The target is a glycerophosphodiester phosphodiesterase from Gammaproteobacteria.

Target sequence: MAFNFHQAEKGIVLANSHRGYSSCRPENTFPAFEAARLAGTHCIEIDIHLTADNQLVVTHDHRVDRVSTGQGFVEQLTYPQLLEFDFGMKYHPDFAGTRIPLLADVLRWAVKNGMGLIVEAKQRRRHDEFVAAMVAMLRELPEAISHIQMLGFNHALINRVKAHIPELALQVVTLERYNNQLAGG

Starting minibinder: MSVLERLFKEVEENSGKLKRIANNLGEDEISFFQILPLDEEYAVPARGVFNKKTNEVEIKSPSKVRRKDLR

In silico complex, binder last:
Amino acid sequence: MAFNFHQAEKGIVLANSHRGYSSCRPENTFPAFEAARLAGTHCIEIDIHLTADNQLVVTHDHRVDRVSTGQGFVEQLTYPQLLEFDFGMKYHPDFAGTRIPLLADVLRWAVKNGMGLIVEAKQRRRHDEFVAAMVAMLRELPEAISHIQMLGFNHALINRVKAHIPELALQVVTLERYNNQLAGG
Amino acid sequence: MSVLERLFKEVEENSGKLKRIANNLGEDEISFFQILPLDEEYAVPARGVFNKKTNEVEIKSPSKVRRKDLR
């Protein structure tokens, strides 16, 4: 059965992994996503940015320096330039050769494997190009829409995507936090 | 029972599942996404973190929405 965030008839509690299984794999890469899936998580939370040539890629920071062999801002690099960088070697040599994912490829992986995606938009500039890229991709992959919850602190930006793709689910992000200790059942 | 109490109760009822997944990941903490139906018209989605060692739960951004907006 395909994963679908829209099936909320009963209460649900779904486990998710931030940037994949990043404690044991390089964050925001397919090795981390696959490890999270094999561990039994239902969703992964990923981060996206737009490249200089308008490709949507999966990485957390605005710069590639912390997680890759490369240097520079994602928004100033093309996807072919990003493919020259290794996104696994800095984490551990066993992951040498890992490449930055395209969002579209992660969406195809999620549909194939019945996984949910919580997609965080961190885009600070070039909002028109970002919205256009997201909408075009989702129109090419309509089966992926039910696998996505999109979020970001720029509520206006993510609502622009939803205006074009009304079926897209959004998460509200606030600073409200509530803590408790469970009985341990 | 308040909405917040219901959110924590639903996490408690699912804590066995969350603990098993945290164990598979080798992690003390596991993030989760939650939806609590209130009635035929409204629900409360929320995010959270569960710590399997302390049984502590943090619920983030609980927000009442129309159920039709979740489809």

All structures and outcomes here are model predictions, and none has been checked by experiment.

The first candidate is K60I, in the binder's third strand, where the lysine lies against target R177. If you make this swap, predicted binding stays put, so the parent sequence stands. Isoleucine rests on the same arginine, and binder E58 gains a salt bridge to it. The contact apparently does not need lysine's charge.

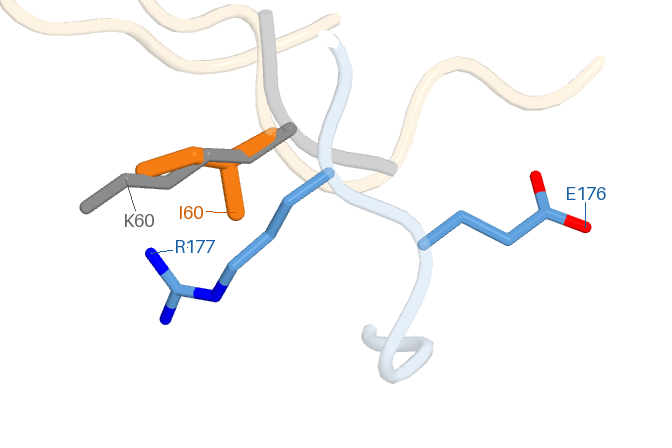
K60I beside target E176 and R177, with the old side chain gray, the new one orange and target residues blue. Throughout, dashed lines are the polar contacts of just the one model drawn; the text counts only contacts that most of the models share.

E58Q neutralizes a glutamate on that strand that touches target R177 and N179. In this mutant, computed binding is preserved, and the parent sequence is unchanged. Glutamine keeps both contacts and hydrogen-bonds to N179, suggesting that a neutral polar side chain serves about as well as the acid.

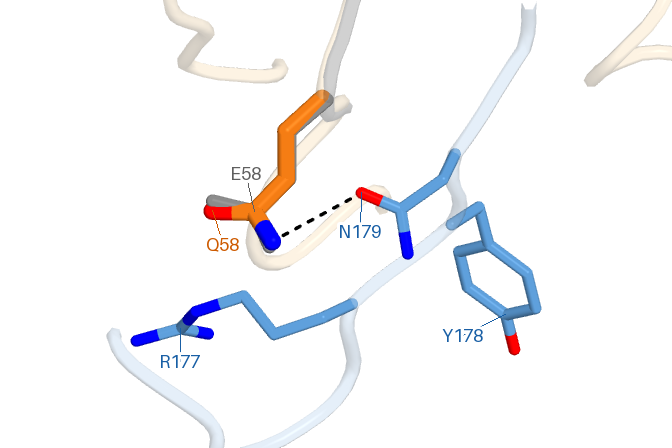
E58Q with target R177, Y178 and N179.

V57Q replaces a valine that packs against target L182 and pairs its backbone with target N180. With glutamine in place, the binder is predicted to bind much as before, and the swap is not kept. The side chain trades L182 for N180 while the backbone hydrogen bond survives, so strand pairing probably matters most here.

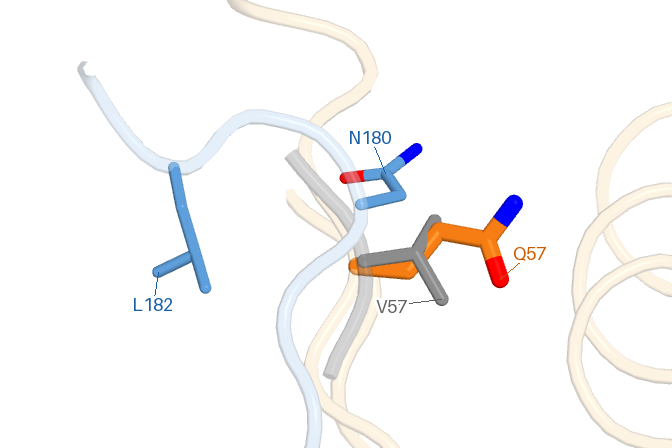
V57Q with target N180 and L182.

The next candidate combines F8S, N24L and S31H. In the binder's helix, F8 covers target Y178, N179 and N180, and N24 hydrogen-bonds to the backbone of target A39. In the first strand, S31 pairs with target N16 and hydrogen-bonds to target H18. Introducing these swaps lowers predicted affinity, and they are dropped. S8 hydrogen-bonds to N180 but gives up the aromatic packing, L24 loses the bond to A39, and H31 loses the bond to H18. Any of these losses could be responsible.

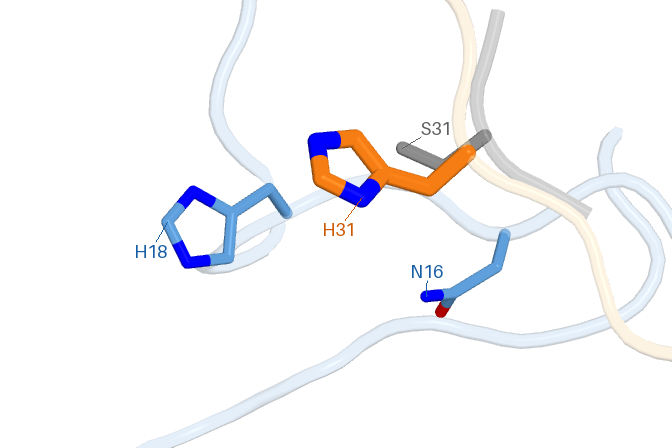
S31H with target N16 and H18.

K19A, S31G and L70M come together. Helix residue K19 has no lasting target contact, S31 sits against target N16 and H18, and L70, in the binder's tail, grazes target F5 and H6. Compared with the parent sequence, this candidate produces tighter predicted binding and takes its place. A19 stays off the target, M70 makes only glancing contacts, and G31 retains just the backbone bond to N16. Binder N14 gains hydrogen bonds to the backbone of target G11 and V13. Glycine may let the strand settle more comfortably, though no one swap can be credited.

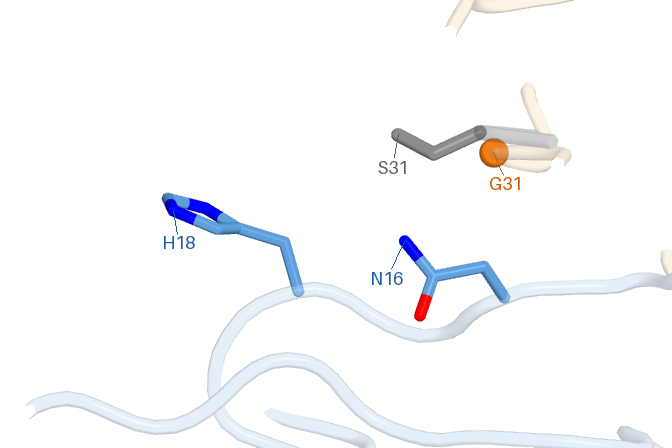
S31G with target N16 and H18.

E10L changes a helix glutamate lying against target G11 and V13. If you make this swap, predicted binding goes up, and it joins the parent sequence. Leucine keeps those contacts and also reaches target A8. This patch offers small nonpolar groups, which likely suit a hydrocarbon side chain better than a carboxylate that must shed water to approach them.

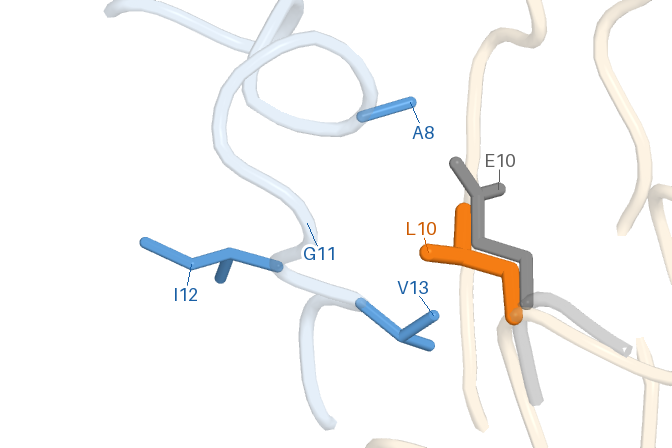
E10L with target A8, G11, I12 and V13.

G31T adds a branched side chain where glycine meets target N16 through backbone alone. The mutant's computed binding is diminished, so glycine stays. Threonine makes extra hydrogen bonds to N16, but binder L10 loses target A8, and binder N14 loses target G11 and I12. A side chain here may shift the binder enough to cost more than its new bonds return.

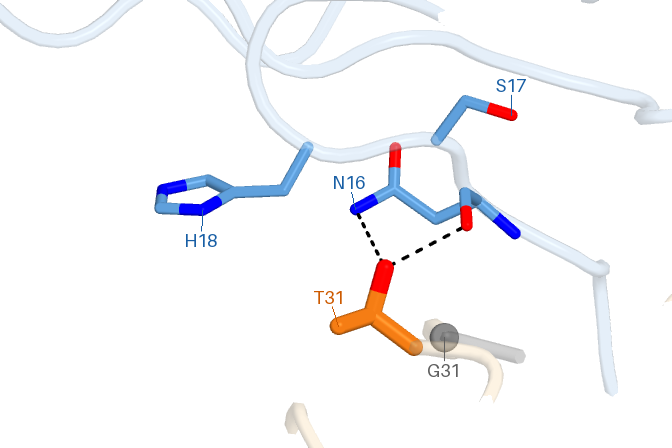
G31T with target N16, S17 and H18.

Another candidate brings K17M, F33H and M70L. Helix residue K17 only brushes target I12. F33, in the first strand, pairs with target L14 and packs among F5, I118, Q149 and Q171, while the backbone of binder M70 bonds to target H6. With all three swaps made, the binder is predicted to hold the target more tightly, and this becomes the parent sequence. M17 rests on target H42, and the restored L70 adds a backbone bond to Q149. H33 keeps the strand pairing and the packing on F5 and I118, and hydrogen-bonds to Q171. A polar ring plausibly suits this partly polar pocket, although its share of the gain is not isolated.

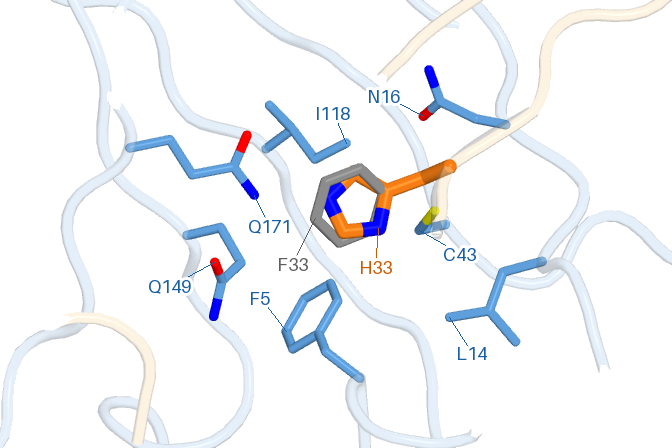
F33H with target F5, L14, N16, C43, I118, Q149 and Q171.

N14L, P37A and R67L alter the helix, first strand and tail. Binder N14 hydrogen-bonds to the backbone of target G11 and V13, P37 lies against target E9, and R67 forms a salt bridge with that glutamate. Introducing the trio sharply lowers predicted affinity, and it is discarded. The model cannot place this binder reliably, so new contacts cannot be read. Leucine side chains can supply neither the hydrogen bonds nor the salt bridge, which may explain the drop.

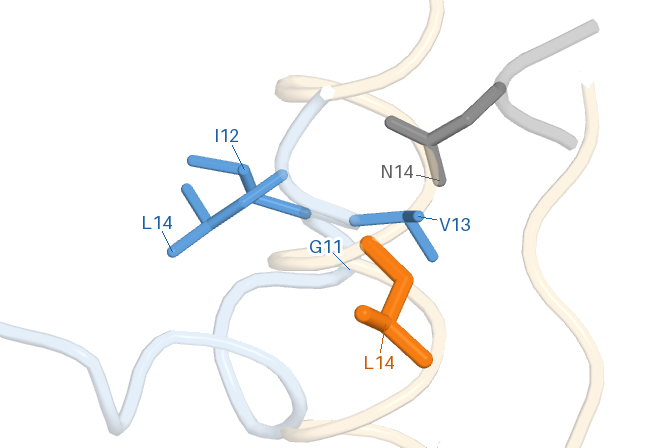
N14L laid onto the parent sequence's pose, with target G11, I12, V13 and L14.

S61L sits just past the third strand, where serine hydrogen-bonds to the backbone of target T174 and pairs its own backbone with target E176. Compared with the parent sequence, this swap produces far looser predicted binding and is left behind. Leucine touches target Y178, but both bonds disappear. The small hydroxyl side chain probably pins this loop to the target in a way a bulky nonpolar one cannot.

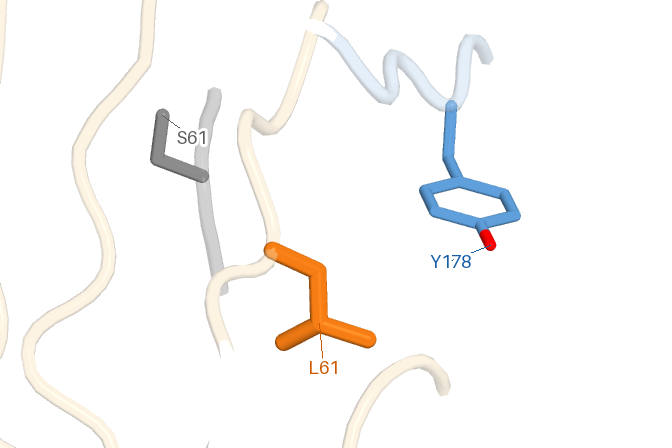
S61L near target Y178, with the old binder laid onto the new pose.

Next come F8I, L10Y and P62G. Binder F8 and the loop residue P62 both contact target Y178, with F8 extending over N179 and N180, while binder L10 covers target A8, G11 and V13. If you make these swaps, predicted binding falls steeply, and the parent sequence stands. No trustworthy pose emerges. Removing both rings beside Y178 could weaken that patch, glycine could loosen the loop, or tyrosine could be too large at position 10.

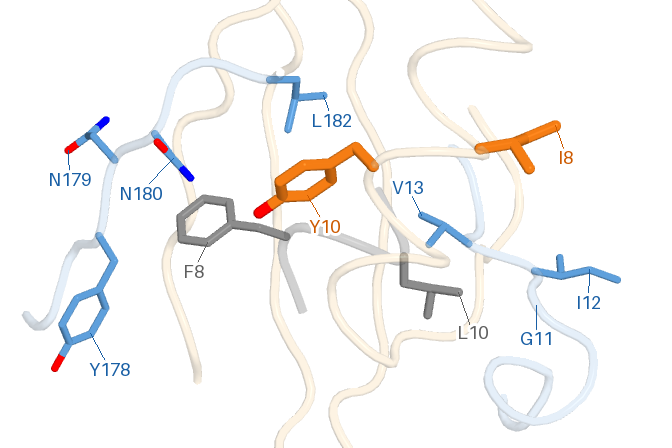
F8I and L10Y laid onto the parent sequence's pose, with target G11, I12, V13, Y178, N179, N180 and L182.

N24D, E58K and I59R each change a charge. Binder N24 bonds to the backbone of target A39, E58 touches target R177 and N179, and I59 pairs with target Y178. The mutant's computed binding is greatly diminished, and none of the swaps is kept. D24 still touches A39 but loses the hydrogen bond. K58 and R59 have no stable contact, and binder L4 and F8 come away from Y178. Since position 58 tolerates glutamine, losing the acid is an unlikely explanation, but new positive charges near R177 may push the strand away.

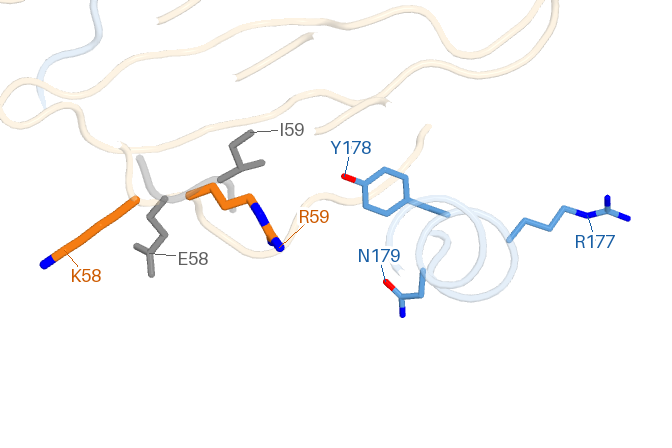
I59R and E58K with target R177, Y178 and N179.

F32E replaces a first-strand phenylalanine that packs against target V13. With glutamate there, the binder is predicted to bind far more loosely, so F32 stays. The model finds no dependable arrangement for the complex. A charge is probably costly against this nonpolar surface, and the ring may also support the binder's own fold.

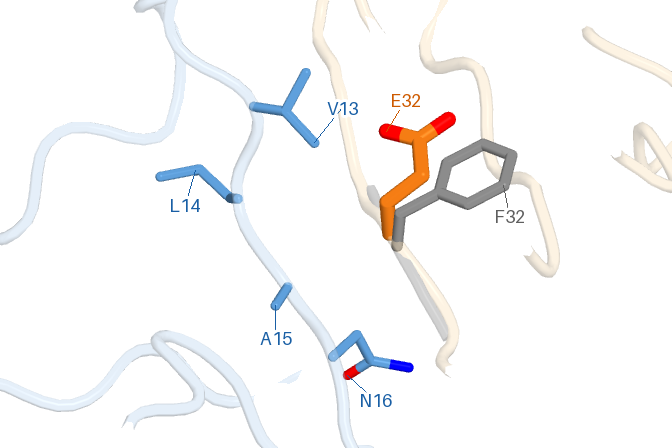
F32E with target V13, L14, A15 and N16.

L25F, R47M and D69V form the next candidate. Helix residue L25 nestles against target Y21 and A39, and second-strand R47 lies on target I118 and L151. Tail residue D69 touches target K162 and pairs with target L170. Introducing these swaps greatly lowers predicted affinity, and they are set aside. The pose is too uncertain to show why. Crowding at position 25 or loss of the acid beside K162 might contribute.

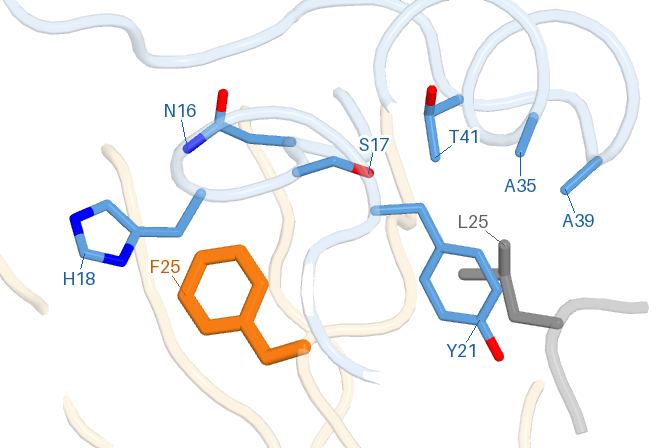
L25F laid onto the parent sequence's pose, with target N16, S17, H18, Y21, A35, A39 and T41.

L10Q, G31S and H33F revisit earlier positions. Binder L10 covers target A8, G11 and V13, G31 pairs with target N16, and H33 hydrogen-bonds to target Q171. Compared with the parent sequence, this candidate produces looser predicted binding and is not carried forward. Q10 touches only V13, S31 packs against N16, and F33 fills the pocket without the bond to Q171. Binder N14 also loses its bonds to target G11 and V13. The result fits the earlier preferences at these positions, though it cannot separate them.

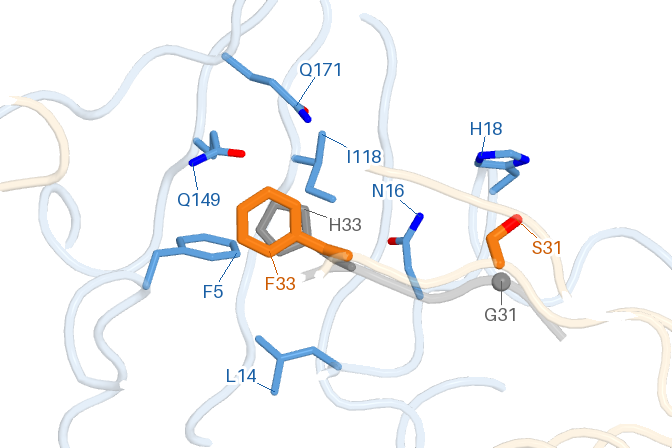
H33F and G31S with target F5, L14, N16, H18, I118, Q149 and Q171.

E56A shortens a third-strand glutamate that only skims target N180 and Q181. If you make this swap, predicted binding stays about level, and the parent sequence is retained. Alanine skims the same residues, suggesting that this side chain contributes little.

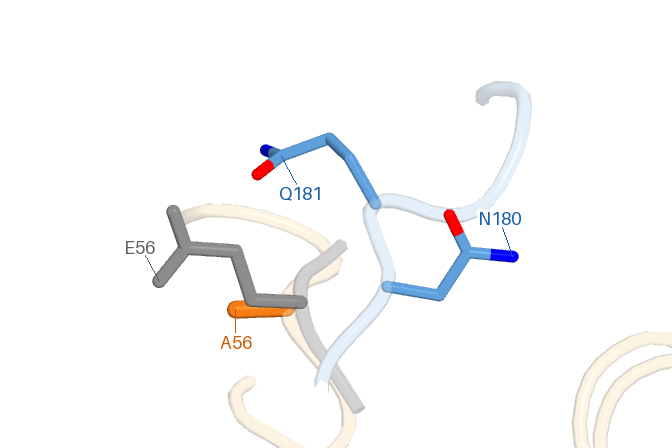
E56A with target N180 and Q181.

The best design carries E10L, K17M, K19A, S31G and F33H, with position 70 back at leucine. It is predicted to bind far better than the start, with a confidently modelled interface.

Final sequence: MSVLERLFKLVEENSGMLARIANNLGEDEIGFHQILPLDEEYAVPARGVFNKKTNEVEIKSPSKVRRKDLR

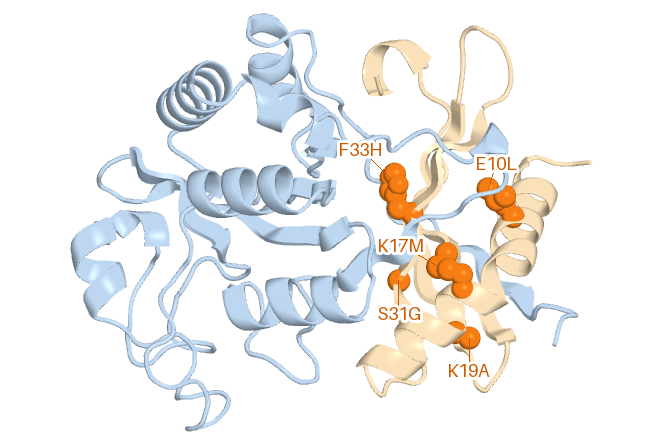
The final complex, with the target pale blue, the binder pale orange and side chains that differ from the start as orange spheres.

The predictions favor a binder that pairs backbone with two stretches of this target: positions 31 and 33 with target N16 and L14, and positions 55 to 61 with target E176 to L182. Single swaps give the clearest guidance on side chains. They favor nonpolar L10 and F32 against target V13, glycine over threonine at 31, and a small hydrogen-bonding serine at 61. Positions 56, 57, 58 and 60 each tolerate the single swap tried.

Combined swaps more tentatively favor an aromatic F8 on target Y178, a polar H33 ring beside target Q171, and M17 against target H42. They also support keeping the amides of N14 and N24 for bonds to target backbone, and R67 opposite target E9. The predictions argue against a charge at binder position 32, bulk at 31 or 61 and, less certainly, added positive charge at 58 and 59 beside target R177.